User: The target is a bacterial DUF5615 family PIN-like protein.

Target sequence: MKLLLDQNLSFRFLDQLSARFPGSTQTRTAGLDRASDLQVWEYAKQNDLTVVTKDMDFYEIALARGIPPKIVWLRCGNVSNRYLLALLLKEADTIAAFIEEPESICLELP

Starting minibinder: NPEERKNLVFGLLKVIRKYGIKHMFIKVAKDGKVFVVFLDKNGKKLKEVEIKSIKHARRVVKEFKAQ

Predicted complex (target, then binder):
């Protein structure tokens, strides 16, 4: 189970997430910091990554185009990186269940 | 059709938010049917229900909240 964190999520989360989601990356780390939403979406599809984003546009792309990739939408507004990391770690079991479930498309957190 | 499916899913999410439900996700089957999956706080599946309309979504979510 591998995640792609969008640009609004710190690449510094990757070390903290590695125990539960080994092989995860972030748009800056993957060289996608100037990429369009569609380019990020296609990268996630090609690399078997679940997109973690604060951007509703990825949710809409997933509903129009289907899976892969699956989308985790963080509806948390303007919160600290500490809160975002804590949310992801707290919800790791929910995220894992979502990724493992066949035909699941979209998960909204918190 | 994809547009109707999008409207159903966003309508479902609005209802879920209204009732304050946490720990759920959306499935879309190959035939286009939309399901909500409710989980416990540990990620265990509690219930999976096909959602056929916004009116149906309200009933399903209200009943789940009442449990």
């Amino acid at each position: 189970m591998k995640l792609l964190l969008d640009q609004n999520l710190s690449f510094r989360f990757l070390d903290q997430l590695s125990a539960r989601f080994p092989g995860s990356t972030q748009t800056r780390t993957a060289g996608l910091d100037r990429a369009s939403d569609l380019q990020v979406w296609e990268y996630a599809k090609q690399n078997d990554l679940t997109v973690v984003t604060k951007d509703m546009d990825f949710y809409e792309i997933a509903l129009a185009r289907g899976i892969p990739p699956k989308i985790v939408w963080l509806r948390c507004g303007n919160v600290s990186n500490r809160y975002l990391l804590a949310l992801l770690l707290k919800e790791a079991d929910t995220i894992a269940a979502f990724i493992e479930e066949p035909e699941s498309i979209c998960l909204e957190l918190p | 059709n994809p547009e109707e499916r999008k409207n159903l899913v966003f309508g479902l999410l609005k209802v879920i938010r209204k009732y304050g439900i946490k720990h759920m996700f959306i499935k879309v089957a190959k035939d286009g049917k939309v399901f909500v999956v409710f989980l416990d706080k540990n990620g265990k599946k509690l219930k999976e229900v096909e959602i056929k309309s916004i009116k149906h979504a309200r009933r399903v979510v209200k009943e789940f909240k009442a449990q």

Model: All structures and effects on binding here are computed predictions, not measurements.

User: The first mutant is Val28Ile/Lys30Glu. Binder Val28 rests on target Ile105, and both old residues hydrogen-bond through their backbones to target Glu103. What happens?

Model: The pair is predicted to improve binding and becomes the running best. Those contacts persist, while binder His23 leaves target Thr94. The larger isoleucine may fit better against Ile105, but either mutation could be responsible.

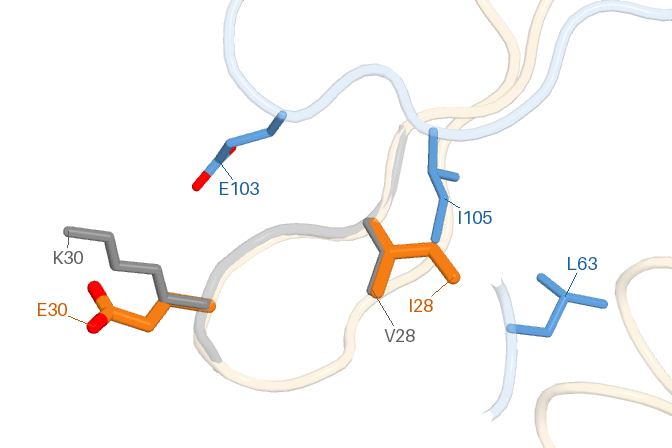
Val28Ile/Lys30Glu near target Leu63, Glu103 and Ile105, with old side chains gray, new ones orange and target residues blue. These views use one predicted model apiece and draw its polar contacts as dashes; the description keeps to bonds found in a majority of the models.

User: What about Leu39Met? Leu39, on the binder's second strand, only grazes target Thr94.

Model: Predicted affinity rises, and the mutation is kept. Met39 settles against Thr94, and binder His23 regains its contact there. The longer, flexible side chain probably spans a gap that leucine leaves open.

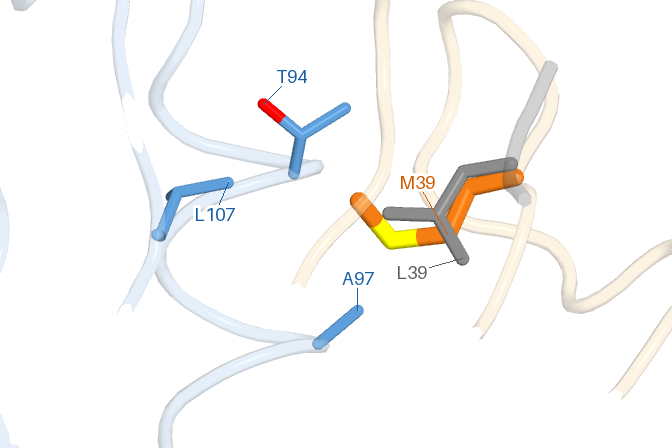
Leu39Met beside target Thr94, Ala97 and Leu107.

User: And Ile26Leu/Lys27Gln, on the first strand? Ile26 pairs its backbone with target Ile105 and Cys106. Lys27 lies against target Glu101, Glu103 and Ser104, forming a salt bridge with Glu101.

Model: This is expected to hurt badly, and is dropped. No reliable binding arrangement emerges. Losing the positive charge or the strand-favoring branching of isoleucine could explain it.

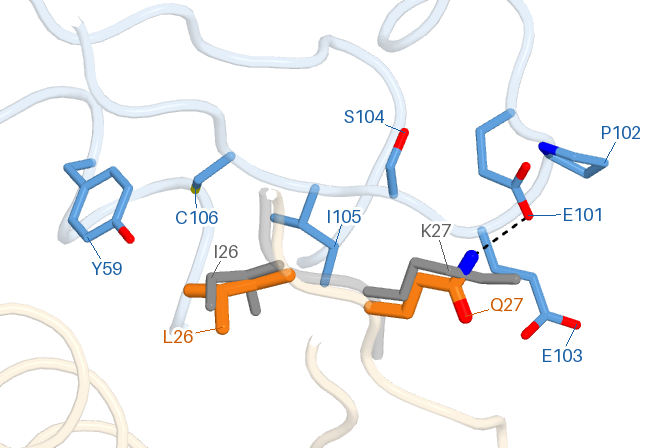
Ile26Leu/Lys27Gln with target Tyr59 and Glu101 through Cys106.

User: Next is Met24Arg/Ala29Ser. On that same strand, Met24 brushes target Leu107 and Glu108, and Ala29 brushes target Glu103.

Model: By the model, this mutant is more likely to bind, so both mutations join the running best. Arg24 forms a salt bridge with Glu108 and hydrogen-bonds to its backbone, while Ser29 stays peripheral. The new bonds are a plausible cause, though neither mutation is isolated.

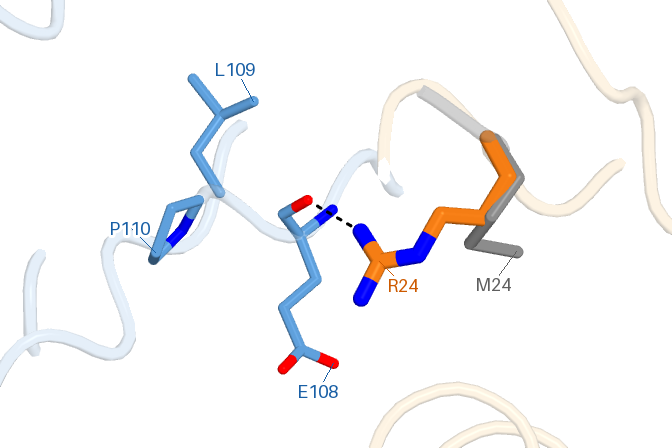
Met24Arg beside target Glu108, Leu109 and Pro110.

User: How about Ile28Arg/Gly43Glu? Ile28 touches target Ile105 and pairs with the Glu103 backbone. Gly43, in a binder loop, skims target Asp93, Thr94 and Ala97.

Model: Predicted affinity falls sharply, and the binder cannot be placed with confidence. Arginine may spoil a nonpolar contact, or glutamate may crowd the loop near acidic Asp93.

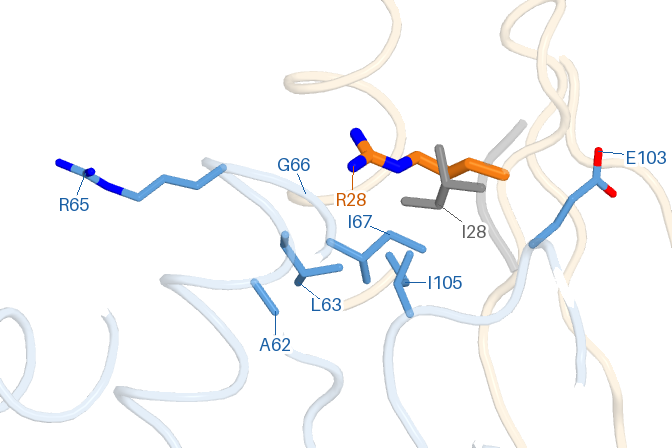
Ile28Arg among target Leu63, Arg65, Ile67, Glu103 and Ile105.

User: What does Arg24Trp/Ile28Val do? Arg24 holds target Glu108 by a salt bridge and a hydrogen bond, and Ile28 sits on target Ile105.

Model: Predicted binding is about the same, so the running best stands. Trp24 leans on Glu108, and Val28 keeps isoleucine's contacts. Binder Arg5 and Lys6 now reach target Leu63 and Glu60, respectively, which may help offset the lost bonds.

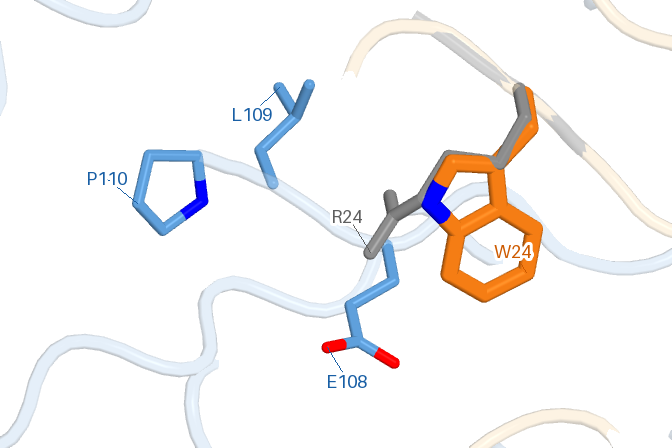
Arg24Trp with target Glu108, Leu109 and Pro110.

User: Consider Glu30Phe/Asn42Asp, both in loops. Glu30 makes a backbone hydrogen bond to target Glu103, despite their like charges, and Asn42 lightly contacts target Asp93.

Model: The pair is predicted to impair binding severely. Phe30 keeps the backbone bond, and binder Lys6 gains a salt bridge to target Glu60, but Asp42 puts a negative charge beside Asp93. That repulsion, or an aromatic ring without a packing partner, may be the cost.

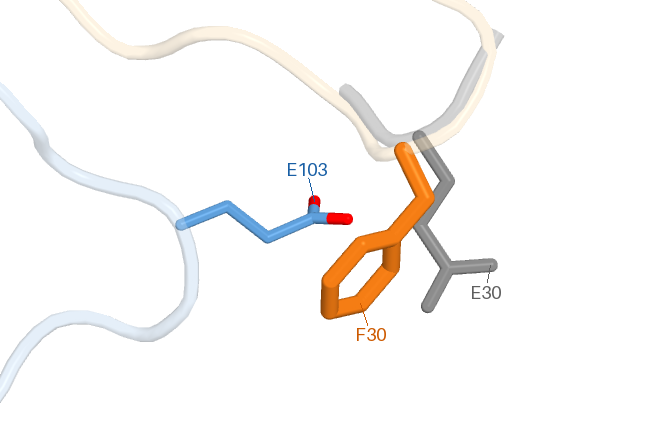
Glu30Phe beside target Glu103.

User: And Phe10Thr/Gly43Thr? Phe10, on the binder's first helix, nestles among target Met56, Tyr59, Glu60, Leu63 and Trp73. Gly43 skirts the target helix around Thr94.

Model: The model makes binding far less likely and finds no dependable complex. Threonine is probably too small to replace the ring, and it may also crowd the loop at position 43.

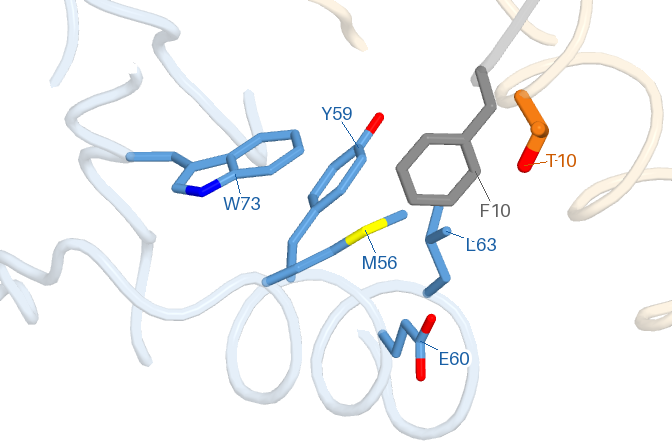
Phe10Thr among target Met56, Tyr59, Glu60, Leu63 and Trp73.

User: What of Phe10Tyr/Arg17Tyr? Phe10 occupies that same patch, while Arg17, farther along the helix, lies against target Arg75 and forms a salt bridge with target Glu108.

Model: This is expected to hurt. Tyr10 gains a hydrogen bond to target Glu60 but loses target Trp73, and Tyr17 stays on Arg75 without the salt bridge. Either loss might outweigh the new bond.

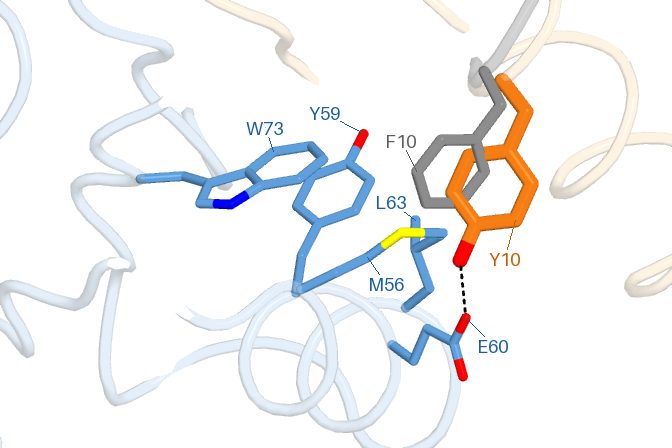
Phe10Tyr with target Met56, Tyr59, Glu60, Leu63 and Trp73.

User: Glu30Lys restores the starting residue. Glu30 has its backbone bonded to target Glu103 and its charge close by. Does the reversal matter?

Model: Predicted affinity hardly moves, and Glu30 stays. Lysine removes the like-charge pairing and keeps the hydrogen bond, suggesting that charge matters little here.

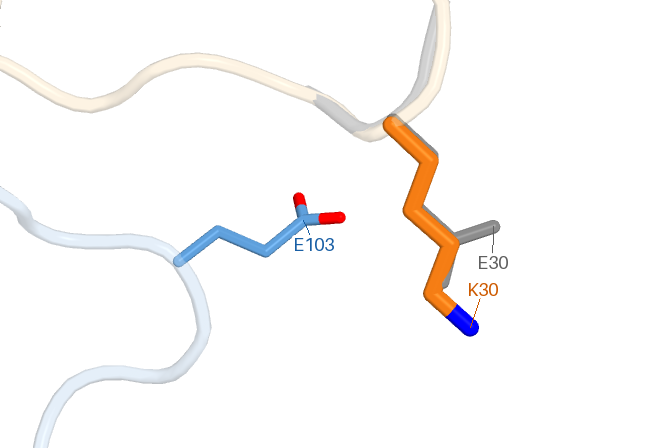
Glu30Lys beside target Glu103.

User: Next is Phe10Trp/Lys27Arg. Phe10 sits in the patch around target Tyr59, and Lys27 pairs its charge with target Glu101.

Model: Predicted affinity drops steeply. Trp10 loses Tyr59 while keeping the rest of the patch, and Arg27 moves the salt bridge to target Glu103. Both mutations preserve the general chemistry, so shape probably matters at one or both sites.

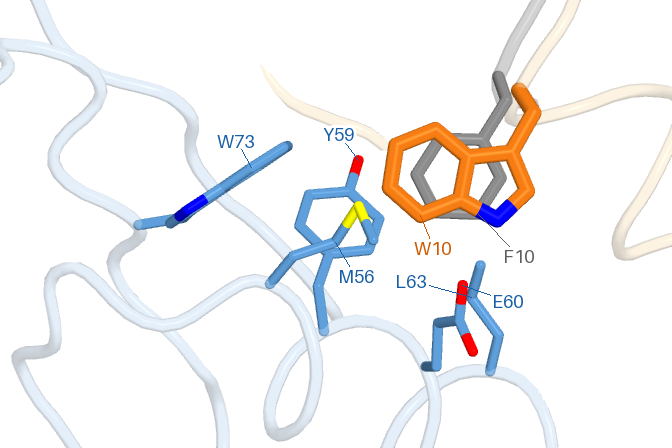
Phe10Trp among target Met56, Tyr59, Glu60, Leu63 and Trp73.

User: How does Phe25Leu/Ser29Glu fare? Phe25, on the first strand, contacts target Phe98, Glu101, Ser104 and Leu107, while Ser29 just reaches target Glu103.

Model: It is predicted to impair binding greatly, leaving no trustworthy placement. Leucine may underfill the ring's space, or the added glutamate may repel Glu103.

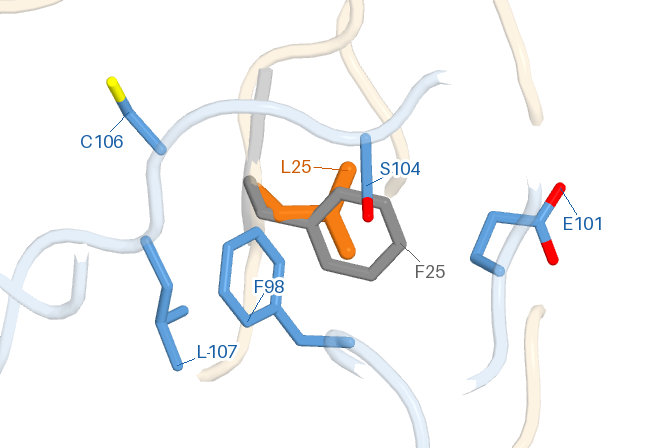
Phe25Leu overlaid on the earlier design's pose, with target Phe98, Glu101, Ser104 and Leu107.

User: And His23Thr/Phe25Asn? Loop residue His23 hydrogen-bonds to target Glu91 and rests on Thr94. Phe25 has target Phe98 and Leu107 as its nonpolar partners.

Model: This mutant is much less likely to bind, by the model. Thr23 loses the Glu91 bond, and binder Met39 leaves Thr94. Asn25 keeps Leu107 and hydrogen-bonds to target Ser104 but loses Phe98. Binder Arg24 and Lys27 make new bonds to the target's backbone, apparently too little to compensate.

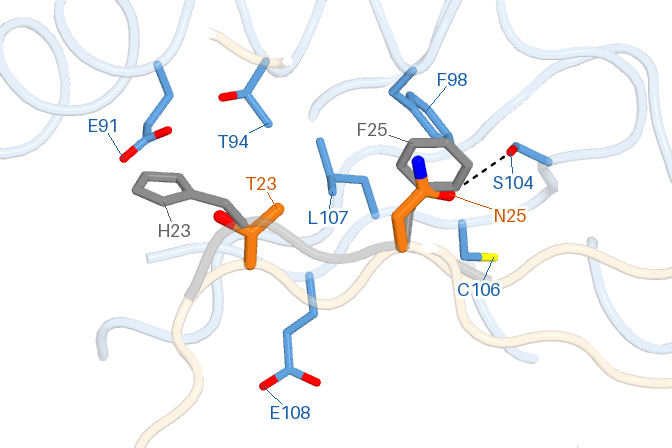
His23Thr/Phe25Asn with target Glu91, Thr94, Phe98, Ser104 and Leu107.

User: What about Val9Tyr/Lys27Arg? Val9, on the first helix, touches target Tyr59 and Leu63, and Lys27 bridges to target Glu101.

Model: It is expected to hurt greatly, and the model settles on no clear complex. Tyrosine may be too bulky. Lys27Arg is also suspect after appearing in another large predicted loss, but it has a partner mutation each time.

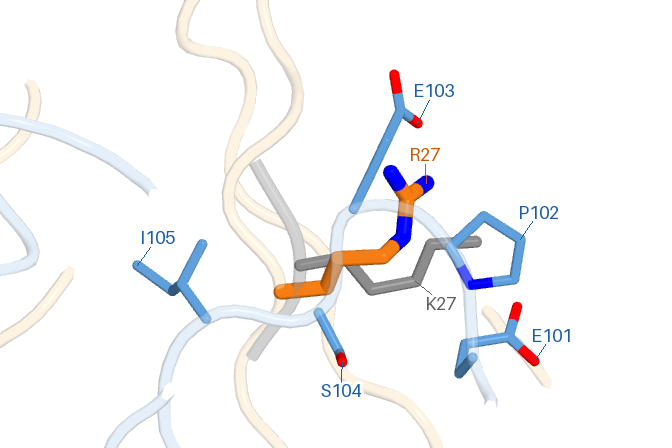
Lys27Arg overlaid on the earlier design's pose, with target Glu101 through Ile105.

User: What does Gly43Arg do alone? Gly43 has only glancing contact with target Asp93, Thr94 and Ala97.

Model: Predicted affinity plunges, with no convincing bound structure. The loop may lack room for a side chain or need a backbone shape that favors glycine. Either would fit the earlier mutants carrying glutamate or threonine here.

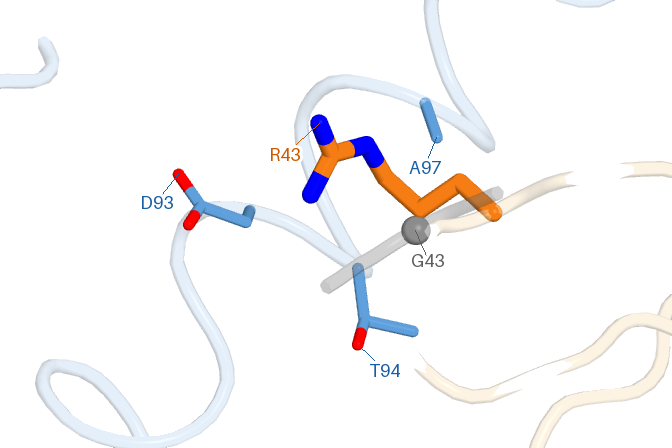
Gly43Arg beside target Asp93, Thr94 and Ala97.

User: And Gly43Ala/Glu48Val? Gly43 borders that same target helix, and Glu48, on the binder's third strand, sits near the like charge of target Glu101.

Model: The pair is predicted to impair binding heavily, and its placement is uncertain. Even a methyl group may be too much at position 43, although Glu48Val could contribute.

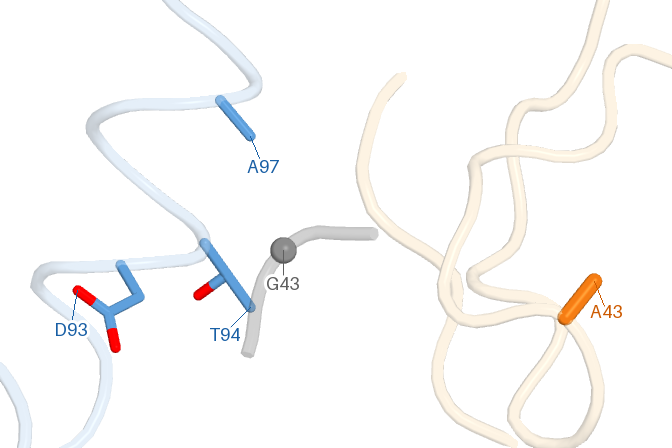
Gly43Ala overlaid on the earlier design's pose, with target Asp93, Thr94 and Ala97.

User: Consider Glu30Lys/Lys41Arg. Glu30 bonds through its backbone to target Glu103, and loop residue Lys41 grazes target Asp93 and Thr94.

Model: Predicted binding is essentially unchanged, and neither mutation is kept. Lys30 retains the backbone bond and Arg41 only brushes Thr94, so both side chains seem peripheral.

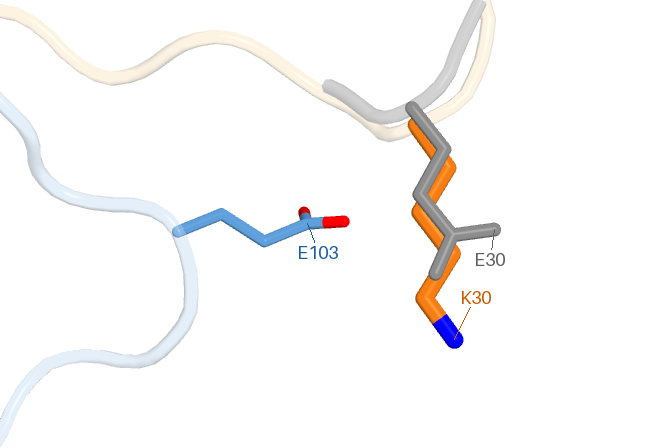
Glu30Lys with target Glu103.

User: Glu48Gln neutralizes the binder's charge near target Glu101. What follows?

Model: No real change in binding is expected, so Glu48 stays. Gln48 scarcely contacts Glu101, and the repulsion it removes is probably weak.

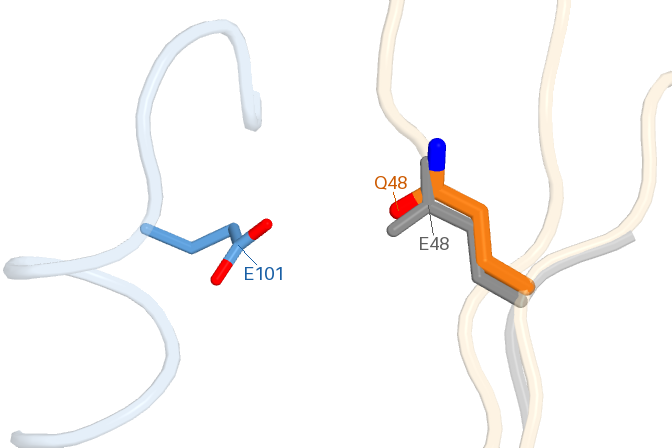
Glu48Gln beside target Glu101.

User: And Arg24Tyr? Arg24 has a salt bridge to target Glu108 and a hydrogen bond to its backbone.

Model: Predicted affinity holds about level, and the running best stands. Tyr24 lies against Glu108 and hydrogen-bonds to it, while binder Arg5 and Lys6 again reach target Leu63 and Glu60. As with tryptophan, other contacts appear able to replace the salt bridge.

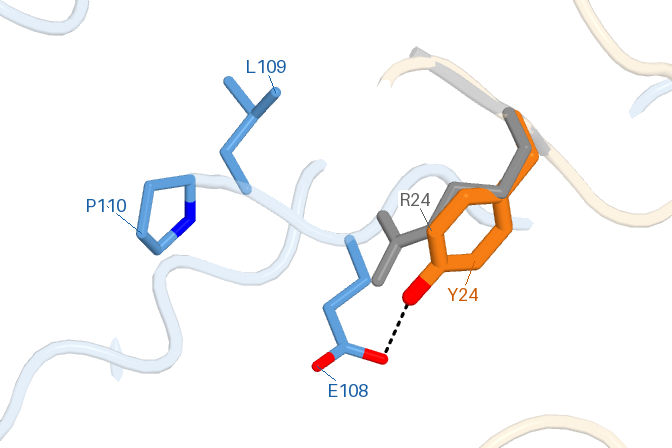
Arg24Tyr with target Glu108, Leu109 and Pro110.

User: Which design is best overall?

Model: It carries Met24Arg/Val28Ile/Ala29Ser/Lys30Glu/Leu39Met and is predicted to bind far better than the start, with a confidently modelled interface.

Final sequence: NPEERKNLVFGLLKVIRKYGIKHRFIKISEDGKVFVVFMDKNGKKLKEVEIKSIKHARRVVKEFKAQ

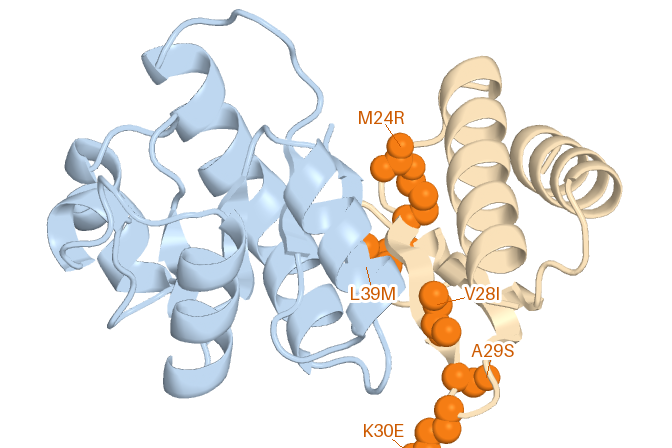
The final complex, with the target pale blue, the binder pale orange and side chains that differ from the start as orange spheres.

User: What does this target want from a binder?

Model: The predictions favor a binder strand whose backbone, at Ile26 and Ile28, pairs with target Glu103, Ile105 and Cys106. Along it, aromatic Phe25 covers target Phe98 and Leu107, Lys27 meets target Glu101, and a branched nonpolar residue at position 28 rests on Ile105. Binder position 24 can engage target Glu108 with arginine or an aromatic ring.

On the binder's helix, they favor nonpolar Val9, Phe10 and Leu13 around target Tyr59, with Arg17 reaching Glu108. Against target Thr94, they favor binder Met39 and His23, with glycine at position 43.

They argue against a side chain at binder position 43 and, less certainly because the mutations come in pairs, against replacing Phe10, Phe25 or Lys27, putting a charge at position 28, or adding an acid near target Asp93. Reversing the charge at binder position 30 or neutralizing it with glutamine at 48 makes little predicted difference.